Nanobody variants against a bacterial glutathione S-transferase

The surface this nanobody covered on its target, a bacterial glutathione S-transferase, was built mostly from helices and loops and mixed charged, polar and hydrophobic side chains.

Target sequence: MTAPFILHIVPRSAWETAQSAGSYRGDTLDTEGFIHCSTVAQVLGPANIRFHGQQDLLLLRIDAGKVRSEIIYEDCYDSGDVFPHIYGLLNLDAVTEVIDFPPNQDGSFSLPSSLRG

Starting nanobody: EVQLVESGGGLVQPGGSLRLSCAASGYKFFRQAMYWVRQAPGKGLEWVATIGNDGGNTYYVDSVKGRFTISRDNAKKSLYLQMNSLRAEDTAVYYCARPKYYLGSTPFTNEEKLYRGQGTLVTVSS

This is the structural model for those sequences.
Amino acid sequence: MTAPFILHIVPRSAWETAQSAGSYRGDTLDTEGFIHCSTVAQVLGPANIRFHGQQDLLLLRIDAGKVRSEIIYEDCYDSGDVFPHIYGLLNLDAVTEVIDFPPNQDGSFSLPSSLRG
Amino acid sequence: EVQLVESGGGLVQPGGSLRLSCAASGYKFFRQAMYWVRQAPGKGLEWVATIGNDGGNTYYVDSVKGRFTISRDNAKKSLYLQMNSLRAEDTAVYYCARPKYYLGSTPFTNEEKLYRGQGTLVTVSS
């Protein structure tokens, strides 16, 4: 079952670069062949593991129906969970919301209020 | 379980060459980007190079660009580092590495987030 939207964690500077370029590549498209995304239920796992304590992050809310590249749910890291992967560039018109995603004081993350809904 | 075994280290004079190898097992090697990292005596872990899952894209720390070449053979589940024009500052234990979780292509130094082997020592000395 696919959620109606998916999420992607990105540094602000990388997002600003994407807006100038007209599309978003992410940092793994060239090394893994896809952009890593999460459902709302999944996003805090990668956030707390990969991005602990990092400032100036954004959370991209992505309308899966507007993404031109193929979305495949798969488990590439033997985590026991399947994650949405965008196999190609992310067209910017699929991004419906850009949400500030600062860490808590202890470096962990919580869902922004706009996603608790 | 993930296992990574490095080999090919040794003593070499400045300007010399070595080729490091890494045998991987216990996971779908062809699905994962792979890394070489190194630890010089008395220093922390330094990212050296990244290679994409299909071998097509490579990235290097500036200090090794033009001298080191990362490559892989997915059929043999093997990762390689060709090191040319070696310098004294390249002296380190070299590790092949796979991240435990999605980490991206950004330089990476957190040992807790990597699977890595025991390493192979490279000594560059007159």

Every structure and binding effect here was computed, not measured. Numbering runs sequentially along each chain and follows no antibody scheme. The starting nanobody, which could not be placed reliably on the target, served as the first lead.

The mutation p.Gln32Leu in CDR1 left predicted binding about as it was. The binder's new Leu32 rested against target Cys76 and Tyr77, a reasonable hydrophobic match, but this brought no clear advantage and was not kept.

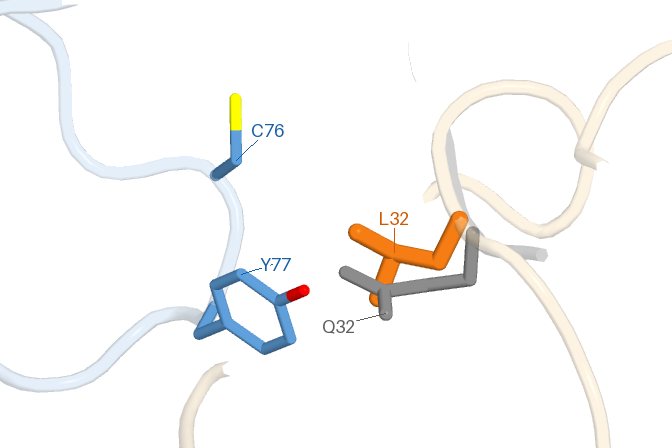
Binder p.Gln32Leu is shown with target Cys76 and Tyr77, with the old side chain gray, the new one orange and target residues blue. Throughout, dashed lines are the polar contacts of just the one model drawn; the text counts only contacts that most of the models share.

Relative to the current lead, p.Tyr59Thr in CDR2 weakened the predicted association. It traded a large aromatic ring for a short polar side chain, but neither version had a dependable pose to explain the loss.

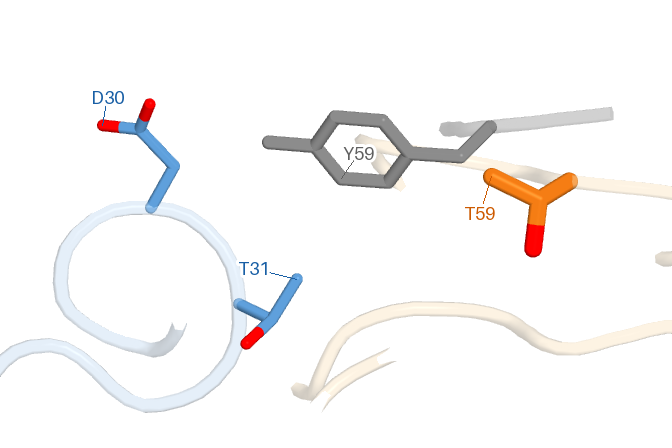
Binder p.Tyr59Thr is shown with target Asp30 and Thr31.

The design carrying p.Asn57Asp in CDR2 had lower predicted affinity than the current lead. The shape barely changed, so the added negative charge may have been responsible, although the binding mode remained uncertain.

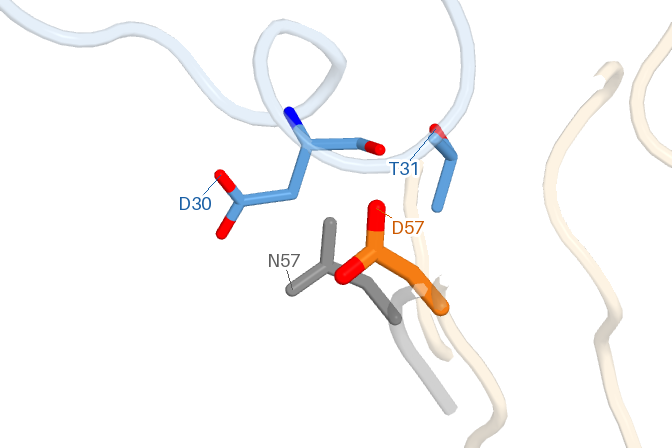
Binder p.Asn57Asp is shown with target Asp30 and Thr31.

Under p.Tyr102Gln/p.Lys113Asp, modelled affinity moved downward. CDR3 lost an aromatic ring and had a charge reversed, and without trustworthy contacts neither change could be singled out.

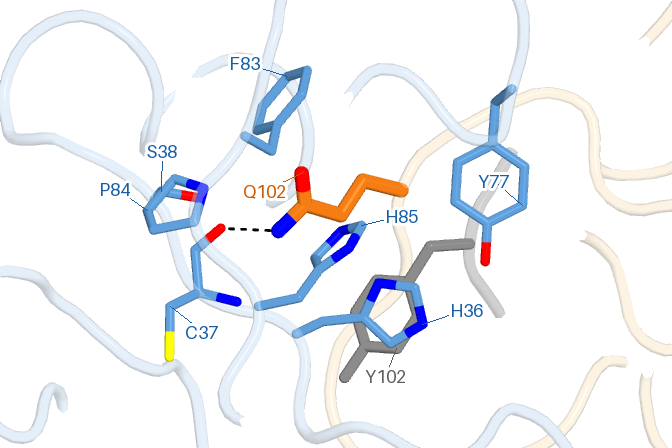
Binder p.Tyr102Gln is shown with target residues including His36, Tyr77 and Phe83.

For p.Tyr59Trp/p.Tyr102Arg, the computed verdict was a loss. This design enlarged a CDR2 ring and replaced a CDR3 ring with a long, positive side chain. Its placement stayed unresolved.

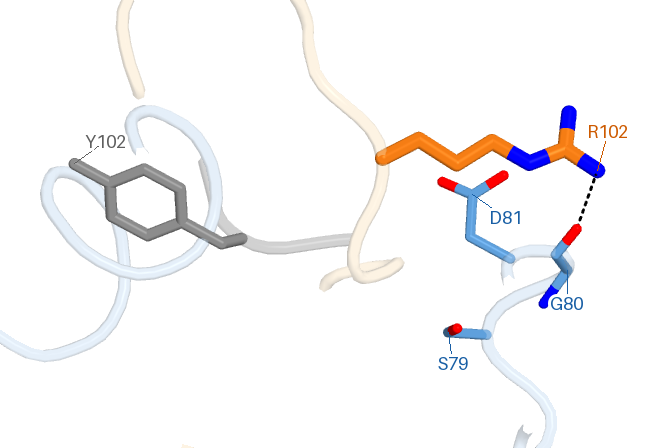
Binder p.Tyr102Arg is shown with target Ser79, Gly80 and Asp81, with the old binder laid onto the new pose.

Introducing p.Gly52Gln/p.Tyr102His weakened predicted binding. CDR2 gained a side chain where it had none, and CDR3 received a smaller, more polar ring. No reliable interface emerged to show why this hurt.

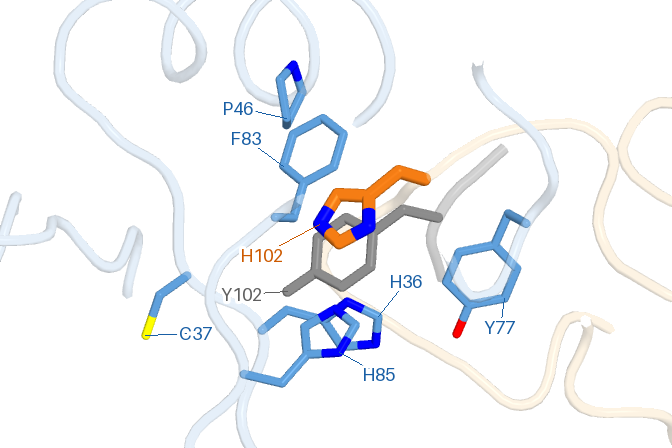
Binder p.Tyr102His is shown with target residues including His36, Pro46 and Tyr77, with the old binder laid onto the new pose.

Compared with the current lead, p.Pro99Thr weakened the modelled association. Proline restricts the backbone, so removing it may have loosened CDR3, an inference from chemistry alone because the pose was uncertain.

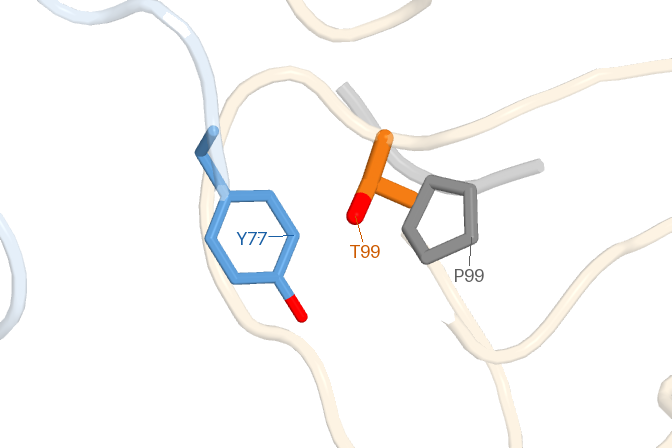
Binder p.Pro99Thr is shown with target Tyr77.

The p.Gly52Pro/p.Tyr59Leu design had lower expected affinity. It put a rigid residue at a flexible CDR2 position and removed an aromatic ring from the same region, again with no dependable contacts to interpret.

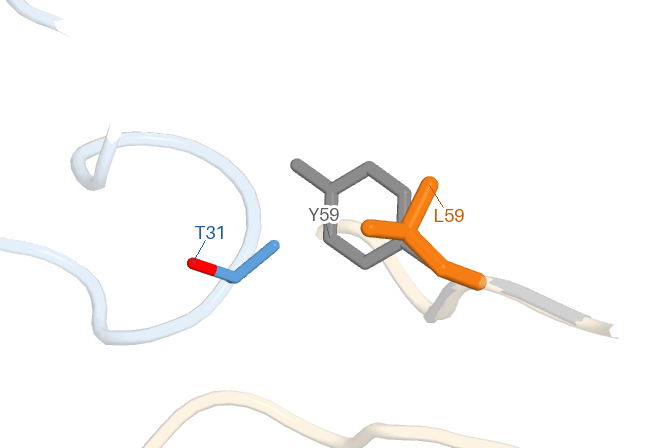
Binder p.Tyr59Leu is shown with target Thr31, with the old binder laid onto the new pose.

With p.Arg31Tyr/p.Tyr102Lys, predicted affinity fell. CDR1 exchanged a positive charge for a ring while CDR3 did the reverse. The pose was too uncertain to suggest a cause, and the starting nanobody remained the current lead.

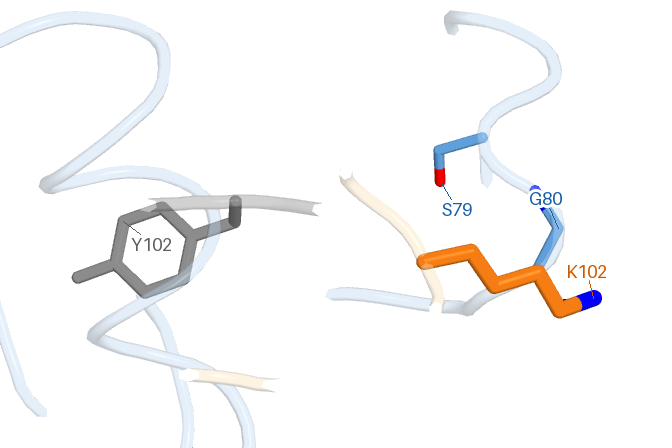
Binder p.Tyr102Lys is shown with target Ser79 and Gly80, with the old binder laid onto the new pose.

The computed verdict on p.Tyr101Val/p.Lys113Ser, both in CDR3, was a large gain. The previously unplaced binder now had a defined pose, with its Val101 nestled against target Pro46, Ile49 and Arg50 and its Ser113 just grazing target Ile49. A compact hydrophobic residue plausibly suited this helical patch better than bulky tyrosine, though the mutations were not tested separately. This design became the current lead.

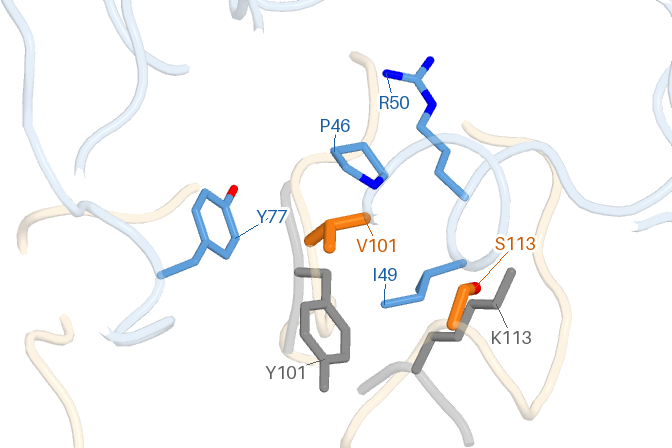
Binder p.Tyr101Val/p.Lys113Ser is shown with target Pro46, Ile49, Arg50 and Tyr77.

On its own, p.Arg31Tyr in CDR1 weakened predicted binding. Binder Arg31 had formed a salt bridge with target Glu74, whereas the tyrosine leaned on target Cys76. Binder Ala33 gained a backbone hydrogen bond to target Glu32, but binder Asn57 lost its packing against target Asp30, and binder Ser105 its backbone hydrogen bond with target Asp27. The new contacts apparently could not make up for these losses and the missing charge pair, so arginine stayed.

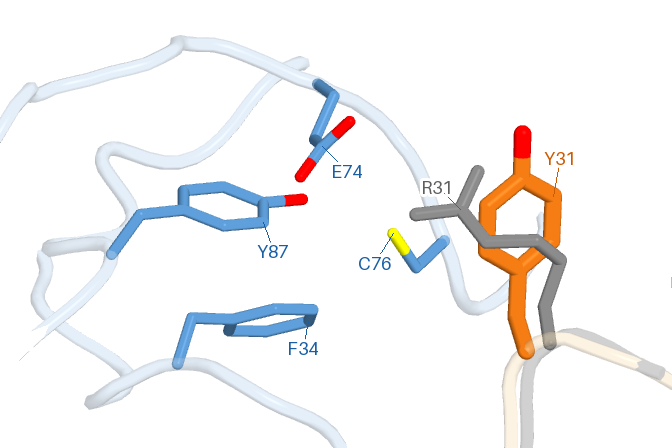
Binder p.Arg31Tyr is shown with target Phe34, Glu74, Cys76 and Tyr87.

Relative to the current lead, p.Gly52Ser/p.Arg98Lys strengthened the predicted association. In CDR2, Ser52 sat against target Thr31, which glycine had hardly reached. In CDR3, Lys98 only brushed target Tyr77, whose backbone had accepted a hydrogen bond from the arginine. Binder Lys28 gained a hydrogen bond to the backbone of target Asp75, while binder Asn57 and Ser105 lost the same contacts as in the previous design. Serine may have filled a small gap, but the credit belongs to the pair, and both were carried forward.

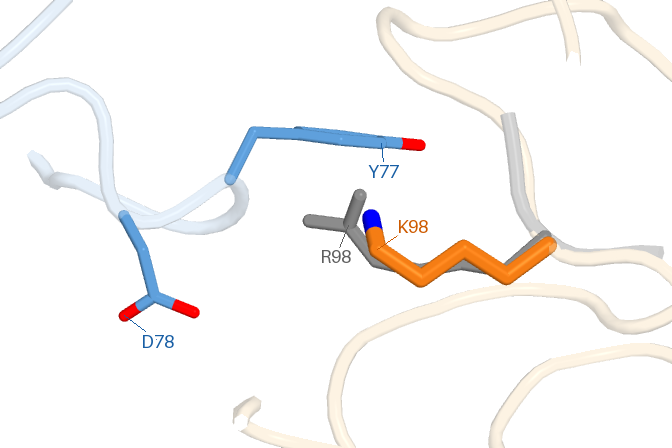
Binder p.Arg98Lys is shown with target Tyr77 and Asp78.

Made on this new background, p.Gln32Leu gave higher predicted affinity. Binder Gln32 had hydrogen-bonded to the backbone of target Cys76 and lain against Tyr77, while leucine packed against both. Binder Ala33 gained packing with target Thr31 and a backbone hydrogen bond to target Glu32, and binder Lys98 now bonded to the backbone of target Tyr77. The bond from binder Lys28 to target Asp75 disappeared, as did the packing of binder Tyr59 against target Thr31. Because the same mutation had been neutral earlier, its benefit probably depended on the intervening changes. It joined the current lead.

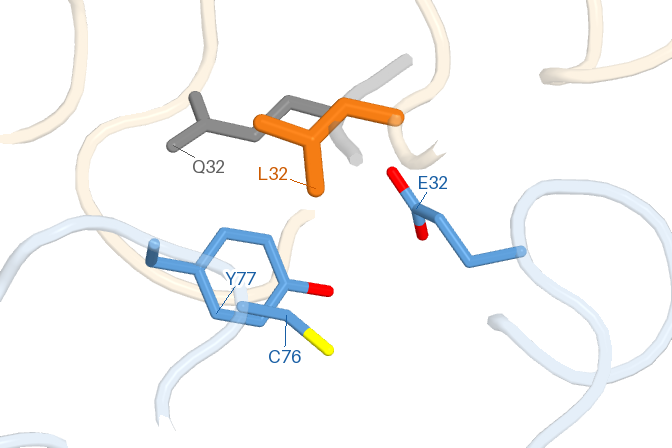
Binder p.Gln32Leu is shown with target Glu32, Cys76 and Tyr77.

Under p.Leu32Tyr/p.Tyr102Thr, modelled affinity dropped sharply, and the binder no longer had a reliable pose. Its Leu32 had covered target Cys76 and Tyr77. Its Tyr102 had packed among target Thr28, His36, Arg50, Phe51 and Tyr77, with a backbone hydrogen bond to Arg50. Threonine was probably too small to span that site, though crowding at binder position 32 could also have contributed.

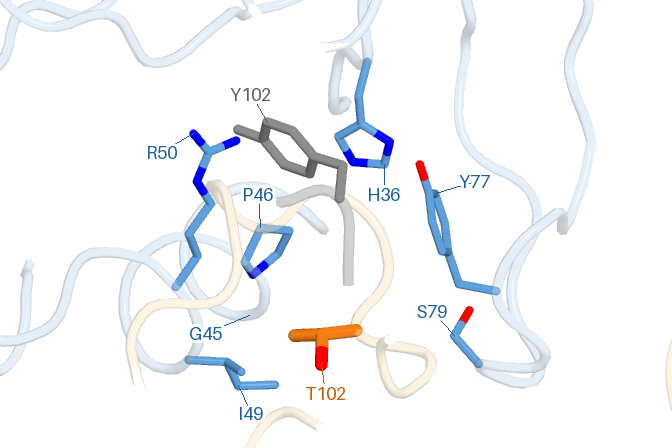
Binder p.Tyr102Thr is shown with target residues including His36, Arg50 and Tyr77, with the variant laid onto the earlier design's pose.

For p.Ala33Glu/p.Val101Tyr, the computed verdict was a large loss, and the pose again became uncertain. Ala33 in CDR1 had contacted target Thr31 and Glu32, so glutamate may have brought both bulk and charge repulsion. Restoring tyrosine may also have overfilled the place of binder Val101 beside target Pro46, Ile49 and Arg50. Either could explain the result, and neither was kept.

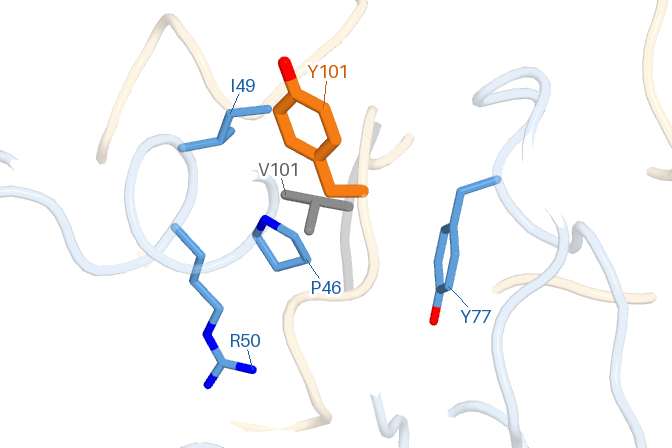
Binder p.Val101Tyr is shown with target Pro46, Ile49, Arg50 and Tyr77, with the variant laid onto the earlier design's pose.

The mutation p.Phe108Lys in CDR3 left predicted binding essentially unchanged. Binder Phe108 had no consistent contact with the target, and lysine only skimmed target Gln54, suggesting a tolerant position at the edge of the interface. The current lead kept phenylalanine.

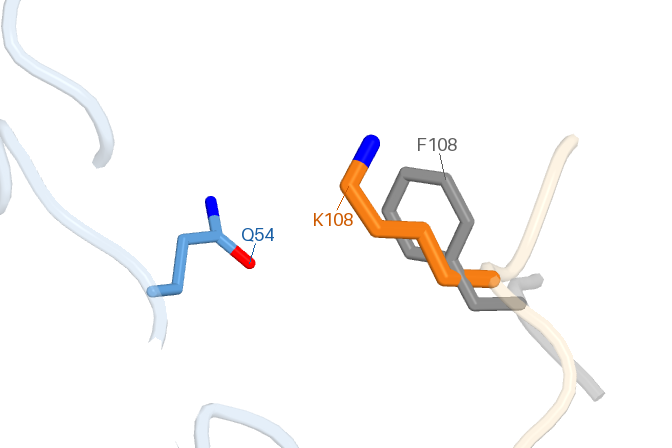
Binder p.Phe108Lys is shown with target Gln54.

Against the current lead, p.Leu103Glu/p.Ser105Thr in CDR3 weakened the predicted association. Binder Leu103 had packed against target Arg50 and hydrogen-bonded to it through its own backbone, while glutamate made a salt bridge instead. Binder position 105 touched target Asp27 and Thr31 only lightly either way. Binder Ala33 and Phe108 gained packing with target Glu32 and Gln54, respectively. However, binder Lys98 lost its hydrogen bond to target Tyr77 and its salt bridge with target Asp78, and binder Val101 stopped packing against target Pro46. The new charge pair seemingly did not repay these losses, and the design was dropped.

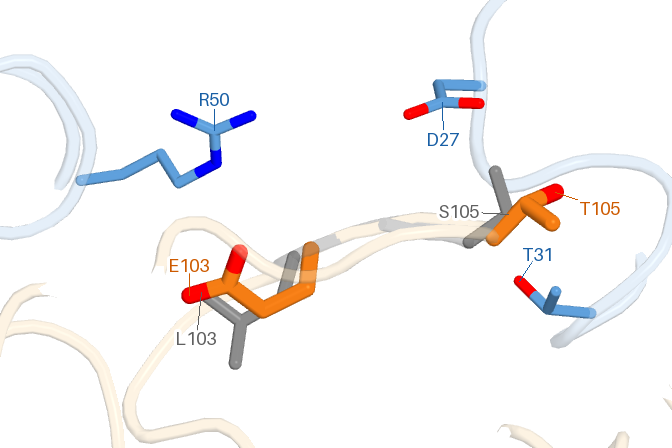
Binder p.Leu103Glu/p.Ser105Thr is shown with target Asp27, Thr31 and Arg50.

The best design overall was p.Gln32Leu/p.Gly52Ser/p.Arg98Lys/p.Tyr101Val/p.Lys113Ser, which had a confidently modelled interface and was predicted to bind far better than the start.

Its sequence: EVQLVESGGGLVQPGGSLRLSCAASGYKFFRLAMYWVRQAPGKGLEWVATISNDGGNTYYVDSVKGRFTISRDNAKKSLYLQMNSLRAEDTAVYYCAKPKVYLGSTPFTNEESLYRGQGTLVTVSS

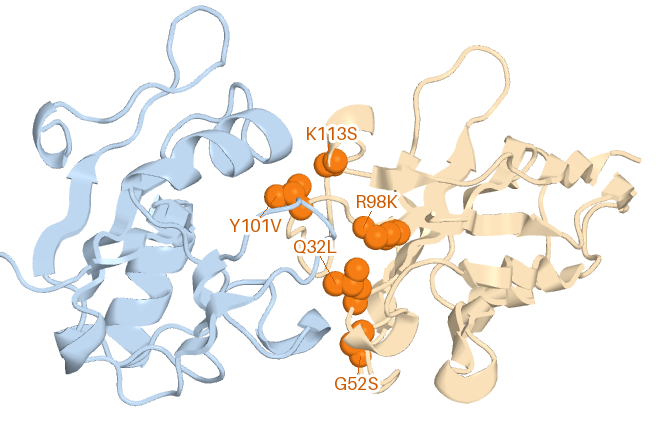
The whole final complex is shown with the target pale blue, the binder pale orange and the side chains that differ from the start as orange spheres.

For this target, the predictions favored a CDR3 with a compact hydrophobic Val101 against the target helix, a large aromatic Tyr102 reaching from target Arg50 to Tyr77, and a nonpolar Leu103 against target Arg50. Binder Pro99 also rested on target Tyr77, a positive Lys98 paired with target Asp78, and binder Asn110 hydrogen-bonded to the backbone of target Ile49.

In CDR1 they favored a positive Arg31 engaging target Glu74 and Tyr87, a hydrophobic Leu32 on target Cys76 and Tyr77, and a small Ala33 beside target Thr31 and Glu32. In CDR2, the small polar residues Ser52, Asn53 and Asn57 met the target stretch from Asp30 to Glu32, with the asparagines bonding to its backbone.

The predictions argued against tyrosine at binder position 31 and, on the starting background, against aspartate at 57 or threonine at 59 or 99. Replacing binder Tyr102, placing a bulky ring at 101 and putting glutamate at 33 or 103 also looked worth avoiding, although that evidence came only from paired mutations.